# Reshaping a nanobody against a bacterial nuclease domain-containing protein

Our target, from Alphaproteobacteria: MNAFFKTPMFVSKKLRDFAKGQDCQMRSEWCNGNSETTVLCHSRRRTGTGMAQKPHDFWGYHGCSSCHAHEDKIEDRELFDAVRRTQWAVYQHFGTLTP

Our starting nanobody: QVQLQESGGGLVQAGGSLRLSCAASGNTFDIYNMGWYRQAPGKEREFVAGISKRGITNYADSVKGRFTISRDNAKNTVYLQMNSLKPEDTAVYYCAVMARDPSVYSDDYRYWGQGTQVTVSS

Backbone model:
């Protein structure tokens, strides 16, 4: 008999620590340009998580305090671009990319 | 491509005021942030102030209450009013803009001016 369980949340201190001081990747009309305010931000939109469950850290984005505070005004395409750019920065910092 | 021209730097006594200006030209259709950074000799460039397209301002703690950033979106120009200047404000001040161009997938989105010297004598 298989036990039912939730998919484990991927939580990474390395990803959260790396986000501090990085350029904001949301680049919205509200962007404050201050990398000192950047943290790993999470959005529940289209990240495969429920209302009460935080998304995996690898779906986060590097967001300045202002972009994060105005996330409800960000279009889905802009959120996707922020996550995409953030994942690229993460891979460049932590991993080796080969063809 | 965005070109930036700073002006307004100079020599001023402590307690005095200066106003810096920076005009952006070229491909300026989606400048979402404009701001100022500074670099003193032997130190890393540091953030001073920024202003979003929507007018949200942010300041480094060291300048809050003394500096005011503003922008004129019609002229693509950002200003930094610097009051109550201190000798520790002495630095080269750089204008910076952040512009988005959906047709360009380059990671280059931040553009710098050439810098203007601000010297505050005691």
């Amino acid at each position: 008999m298989n036990a039912f369980f939730k998919t484990p949340m991927f939580v990474s201190k390395k990803l959260r620590d790396f986000a501090k001081g990085q350029d904001c990747q949301m680049r919205s009309e509200w962007c404050n340009g201050n990398s000192e305010t950047t943290v790993l931000c999470h959005s529940r939109r289209r990240t495969g998580t429920g209302m009460a469950q935080k998304p995996h850290d690898f779906w986060g984005y590097h967001g300045c305090s202002s972009c994060h505070a105005h996330e409800d005004k960000i279009e889905d395409r802009e959120l996707f671009d922020a996550v995409r750019r953030t994942q690229w920065a993460v891979y460049q910092h932590f991993g080796t990319l080969t063809p | 491509q965005v070109q930036l021209q700073e002006s307004g730097g100079g020599l001023v006594q402590a307690g005095g005021s200066l106003r810096l200006s920076c005009a952006a030209s070229g491909n300026t259709f989606d400048i979402y942030n404009m701001g100022w950074y500074r670099q003193a000799p032997g130190k890393e460039r540091e953030f001073v102030a920024g202003i979003s397209k929507r007018g949200i301002t942010n300041y480094a703690d060291s300048v809050k209450g003394r500096f005011t950033i503003s922008r004129d979106n019609a002229k693509n120009t950002v200003y930094l009013q610097m009051n109550s200047l201190k000798p520790e404000d002495t630095a080269v001040y750089y204008c910076a803009v952040m512009a988005r161009d959906p047709s360009v997938y380059s990671d280059d989105y931040r553009y710098w001016g050439q810098g203007t010297q601000v010297t505050v004598s005691s």

The starting design gripped a target loop running from D23 to N34, using all three CDRs and two framework residues. Numbering is sequential along each chain, with no antibody scheme. All structures and binding outcomes here were computed, and none was measured. Each variant was compared with the template, the best design at that point.

## N58S/D108P

In silico, the N58S/D108P variant's affinity improved over the starting design. In CDR2, the smaller serine kept asparagine's packing on target N32 and N34 and its hydrogen bond to N34. In CDR3, D108 had made no steady contact, whereas proline packed on target R27 and may have stiffened its own loop. We carried both forward.

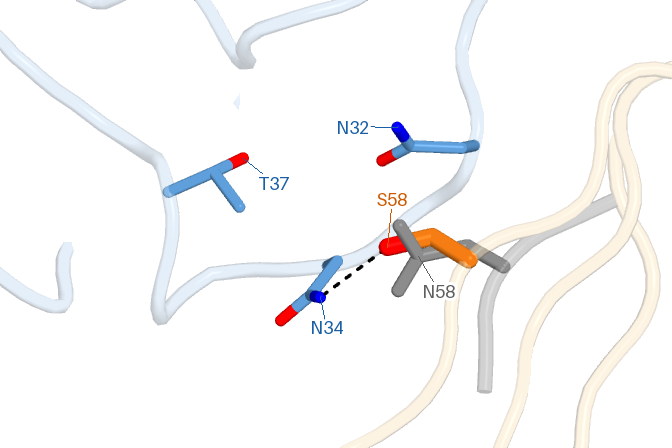
N58S beside target N32, N34 and T37, with the old side chain gray, the new one orange and target residues blue. Dashes in these pictures mark polar contacts in a single prediction; the text goes by what most predictions agree on, which may be fewer bonds.

## N33V/I56V/M98R

With N33V/I56V/M98R, the binder was expected to bind more tightly. CDR1 position 33 went from grazing the target to packing on its C31, N32 and G33, while V56 loosened isoleucine's contact with target W30. In CDR3, methionine had only brushed target R27, but arginine hydrogen-bonded to the G33 backbone as framework Y37 let go of it. Binder V104 also reached target D81 and R85. All three substitutions entered the template.

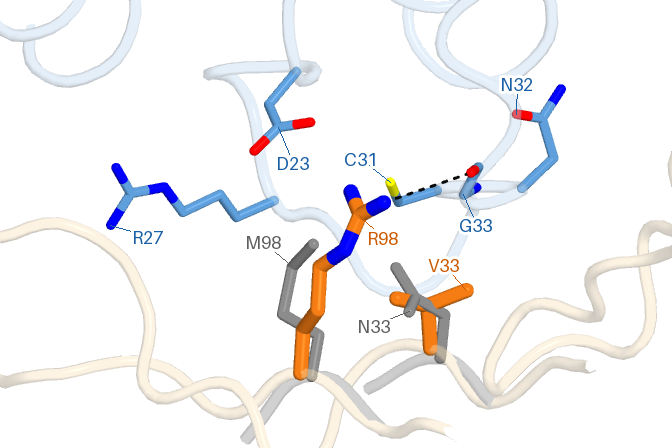
N33V and M98R with target D23, R27, C31, N32 and G33.

## Y32D/K53R/D107H

Adding Y32D/K53R/D107H was predicted to make binding far weaker. No reliable pose emerged. Binder Y32 had packed on target R27 and C31, K53 had held E29, and D107 had hardly touched R27. Trading a ring for a short acid may have cost packing, but the three effects were inseparable.

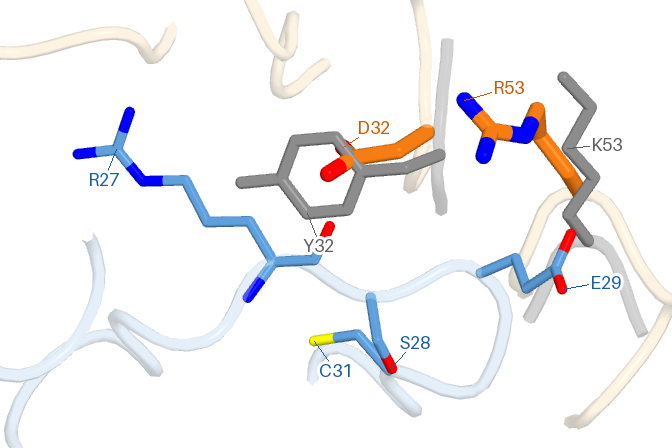
Y32D and K53R near target R27, S28, E29 and C31.

## V33N/V56I/S58H

The model said V33N/V56I/S58H greatly weakened the interface. Binder N33 exchanged packing for hydrogen bonds to the target's C31 and N32 backbone, and I56 packed on W30. H58 kept serine's contacts and added target T37. Binder V104, however, lost D81 and R85, so the local gains may have cost a wider grip.

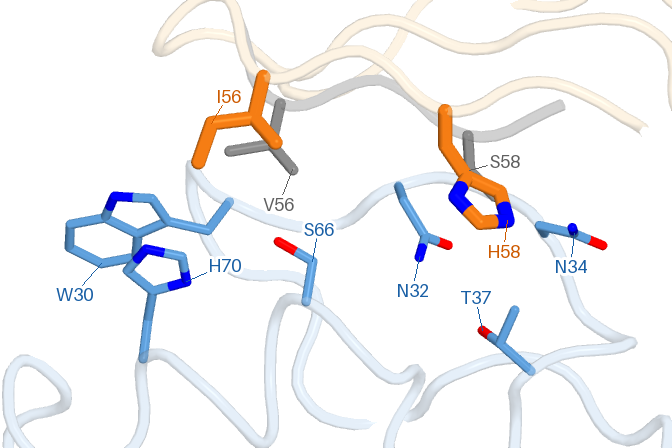
S58H and V56I among target W30, N32, N34, T37, S66 and H70.

## S52T/R98K/S106N

Predicted binding under S52T/R98K/S106N was severely impaired. The complex could not be placed with confidence. Binder S52, R98 and S106 had hydrogen-bonded to the target backbone at E29, G33 and R27, respectively. Threonine's extra methyl may have crowded the site, or lysine may have been a poor stand-in for arginine.

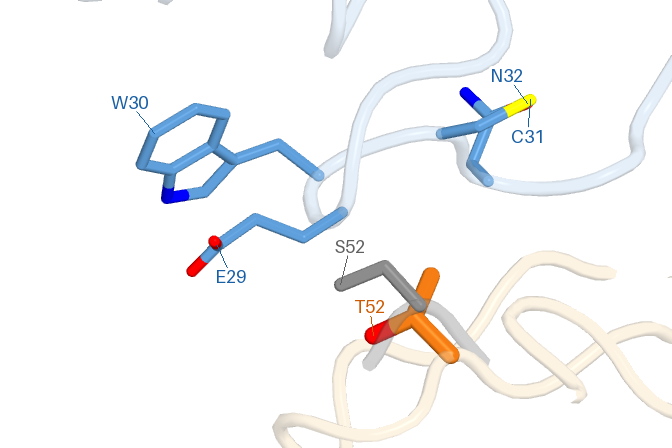
S52T against target E29, W30, C31 and N32.

## Y32F/S52N/R98L

By prediction, Y32F/S52N/R98L seemed to hurt binding. The pose shifted, and binder F32 moved from target R27 and C31 to S28 and E29. N52 bonded to the target's C31 backbone instead of E29. L98 packed on R27 and C31, but its side chain could not replace arginine's hydrogen bond. Binder K53 and R54 lost their backbone bonds to E29, which new bonds elsewhere apparently did not offset.

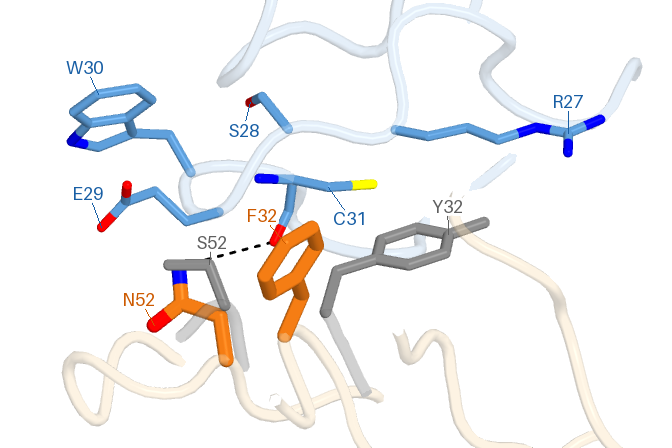
Y32F and S52N along target R27 through C31.

## Y32Q/R100E

In silico, the Y32Q/R100E variant's affinity declined sharply relative to the template. Glutamine only skimmed the loop where tyrosine had packed. The charge reversal in CDR3 traded a hydrogen bond to the target's R27 backbone for a salt bridge with R85. Binder R98 and V104 lost their hydrogen bonds too, probably more than one salt bridge could repay.

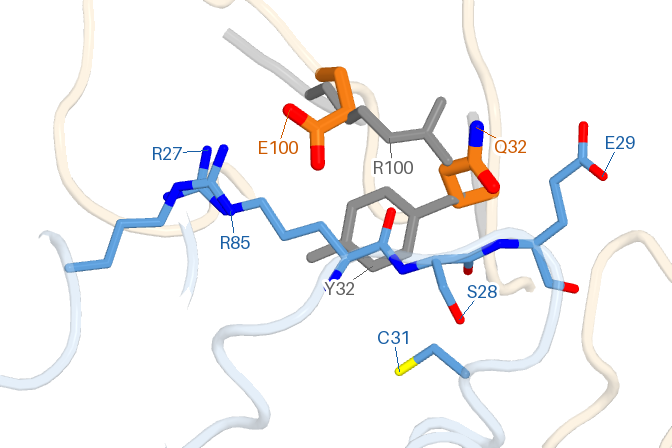
Y32Q and R100E with target R27, S28, E29, C31 and R85.

## Y32W/S58H

With Y32W/S58H, the binder was expected to bind much less tightly. There was no trustworthy pose to inspect. Both substitutions added bulk at existing contacts, position 32 against target R27 and C31, and position 58 against target N32 and N34. Crowding was a plausible cause.

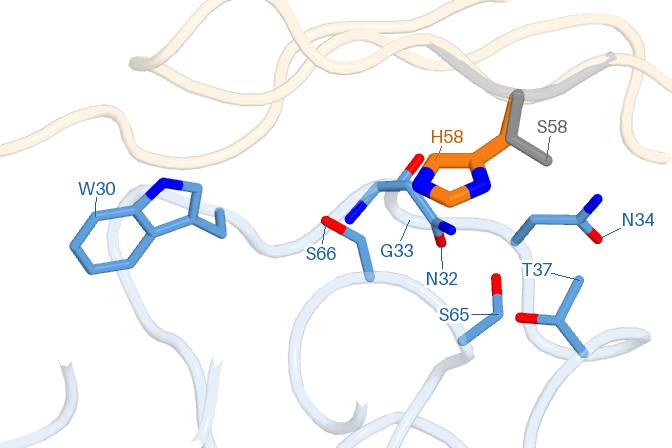
S58H laid onto the earlier design's pose, near target W30, N32, G33, N34 and T37.

## R54K/Y105F

Adding R54K/Y105F was predicted to leave binding about the same. Lysine preserved arginine's salt bridge and backbone bond with target E29, and its packing on E29 and W30. Either long, positive side chain seemed to serve. Binder position 105 only grazed target R84, with or without its hydroxyl. We kept the template.

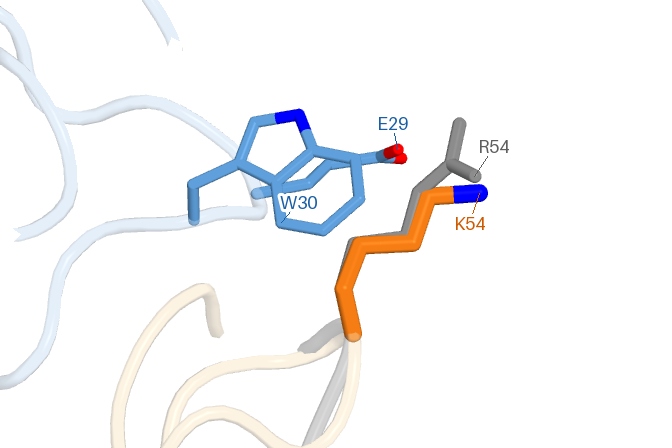
R54K beside target E29 and W30.

## S52L/V104Q/P108E

The model said S52L/V104Q/P108E badly weakened the interface. It found no convincing pose. Leucine may have been too large where serine had nestled against target W30 and C31. The other substitutions put polar side chains where valine had packed on target D81 and proline on R27.

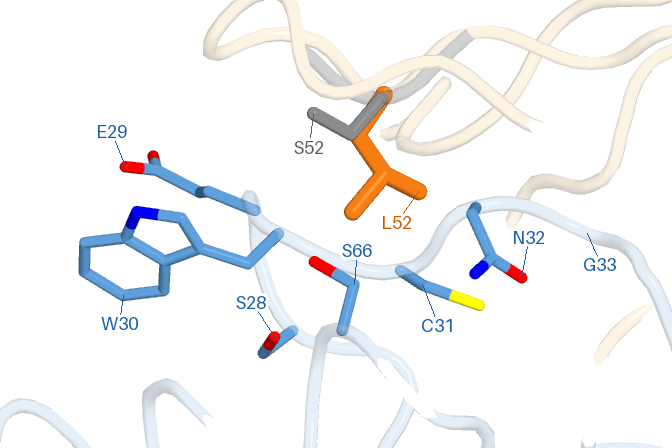
S52L laid onto the earlier design's pose, near target E29, W30, C31 and S66.

## S52D/R54K/R98S

Predicted binding under S52D/R54K/R98S was heavily impaired. Again, the pose was unresolved. Since R54K had been tolerated, suspicion fell on the others. Aspartate brought negative charge near target E29, and serine probably lacked arginine's reach to the target's G33 backbone.

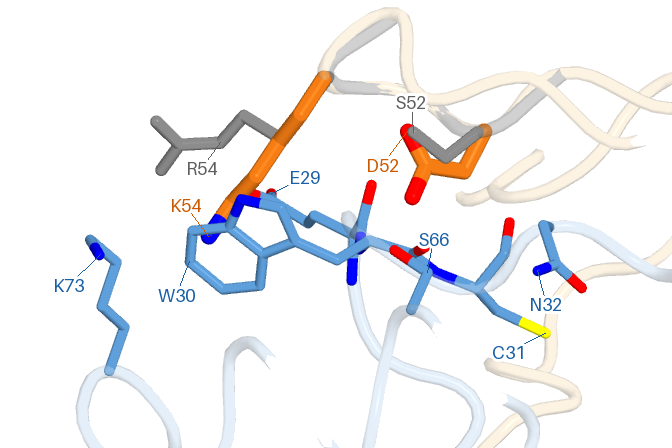
R54K and S52D laid onto the earlier design's pose, near target E29, W30, C31 and K73.

## S58N/S106G

In the calculation, S58N/S106G seemed to hurt binding considerably. Yet binder position 58 still engaged target N32 and N34, and glycine kept serine's backbone bond to target R27. The contacts did not explain the loss, though glycine may have made CDR3 more flexible.

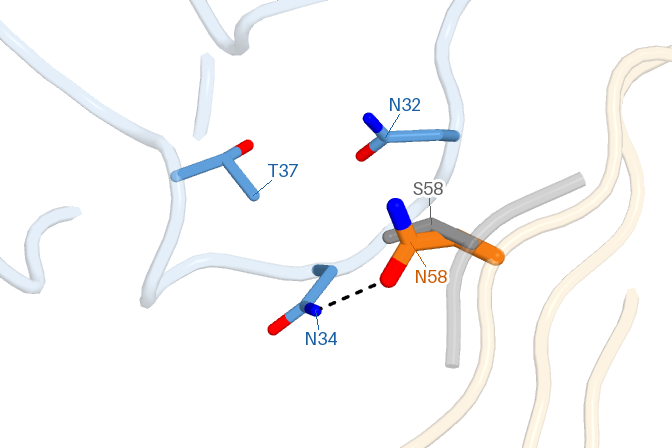
S58N beside target N32, N34 and T37.

## S52A/D101T/Y109K

In silico, the S52A/D101T/Y109K variant's affinity improved over the template. Alanine gave up serine's hydrogen bond to target E29 but still packed on W30 and C31, suggesting that small size mattered more than the hydroxyl. CDR3 positions 101 and 109 made no steady contact before or after, while binder Y105 gained packing on target R84. No substitution could be credited alone, and we carried all three forward.

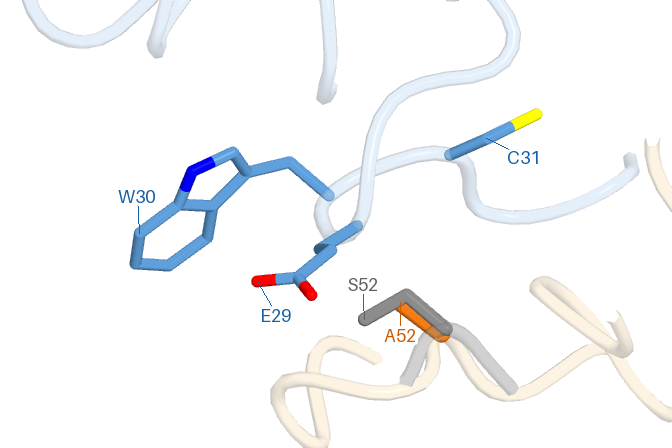
S52A against target E29, W30 and C31.

## Y32L/R54K

With Y32L/R54K, the binder was expected to bind about as tightly. Leucine left target R27 and C31 for E29, and lysine again kept arginine's contacts. Binder R98 and R100 lost their hydrogen bonds, perhaps offset by V33 packing on target C31 and Y37 bonding to G33. The template stayed.

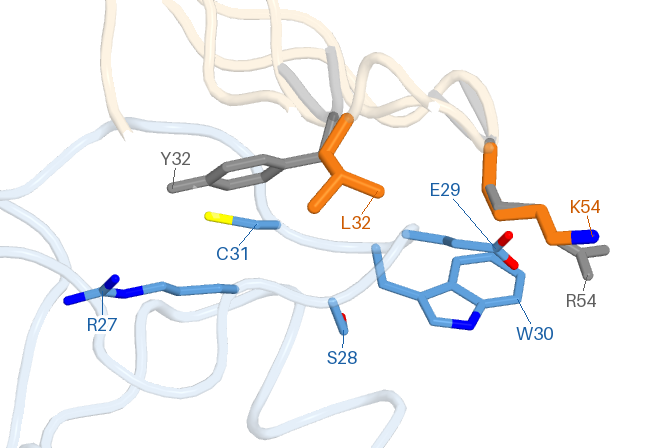
Y32L and R54K along target R27 through C31.

## V56T/R98N

Adding V56T/R98N was predicted to make binding much weaker. No dependable pose remained. Threonine introduced a hydroxyl where valine had packed on target W30 and S66, and asparagine shortened the side chain that had reached target G33. Either could have been responsible.

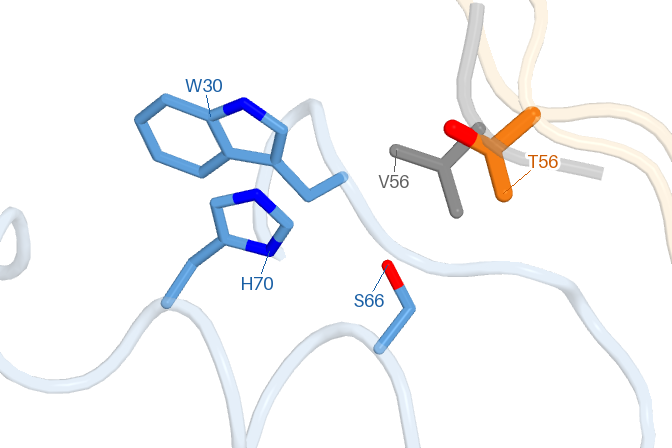
V56T near target W30, S66 and H70.

## Y59W/Y105E/S106R

The model said Y59W/Y105E/S106R weakened the interface. In CDR2, tryptophan merely brushed target N34, as tyrosine had. E105 lost the ring's packing on target R84 and W88. R106 kept the backbone bond to target R27 and added one to R85, but its positive charge sat near R84, where repulsion was likely.

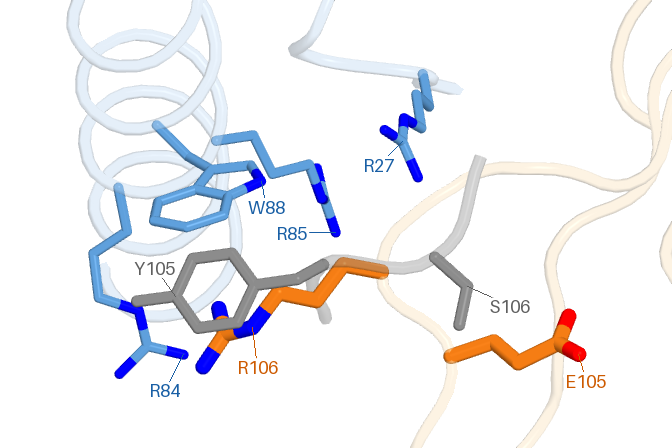
S106R and Y105E with target R27, R84, R85 and W88.

## What this target wants

The best design combined N33V/S52A/I56V/N58S/M98R/D101T/D108P/Y109K. It was predicted to bind far better than the start, with a confidently modelled interface.

Its sequence: QVQLQESGGGLVQAGGSLRLSCAASGNTFDIYVMGWYRQAPGKEREFVAGIAKRGVTSYADSVKGRFTISRDNAKNTVYLQMNSLKPEDTAVYYCAVRARTPSVYSDPKRYWGQGTQVTVSS

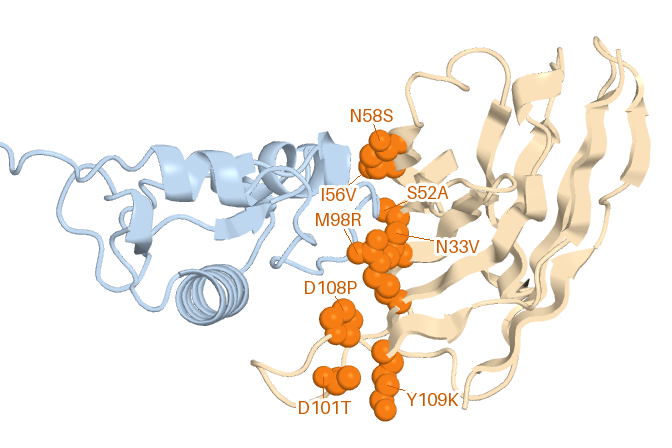
The final complex, with the target pale blue, the binder pale orange and side chains that differ from the start as orange spheres.

Most substitutions came in groups, so these preferences are inferences. In CDR2, the predictions favored a tiny residue at 52 against target W30 and C31, valine at 56, and serine at 58 against target N34. Binder K53 and R54 held target E29 through backbone bonds, with either arginine or lysine supplying the salt bridge from 54. CDR1 contributed packing through Y32 and V33, although leucine was tolerated at 32, and framework F47 covered target G33 and N34.

In CDR3, the predictions favored arginines at 98 and 100 for the target's loop backbone, with S106 and P108 on target R27 and R110 paired with D23. Binder V104 and an aromatic ring at 105 extended the grip to the helix bearing target D81, R84, R85 and W88.

The predictions disfavored variants with anything larger than serine at binder positions 52 or 58, a replacement for R98, aspartate, glutamine or tryptophan at 32, an acid at 100 or 105, or extra positive charge beside target R84.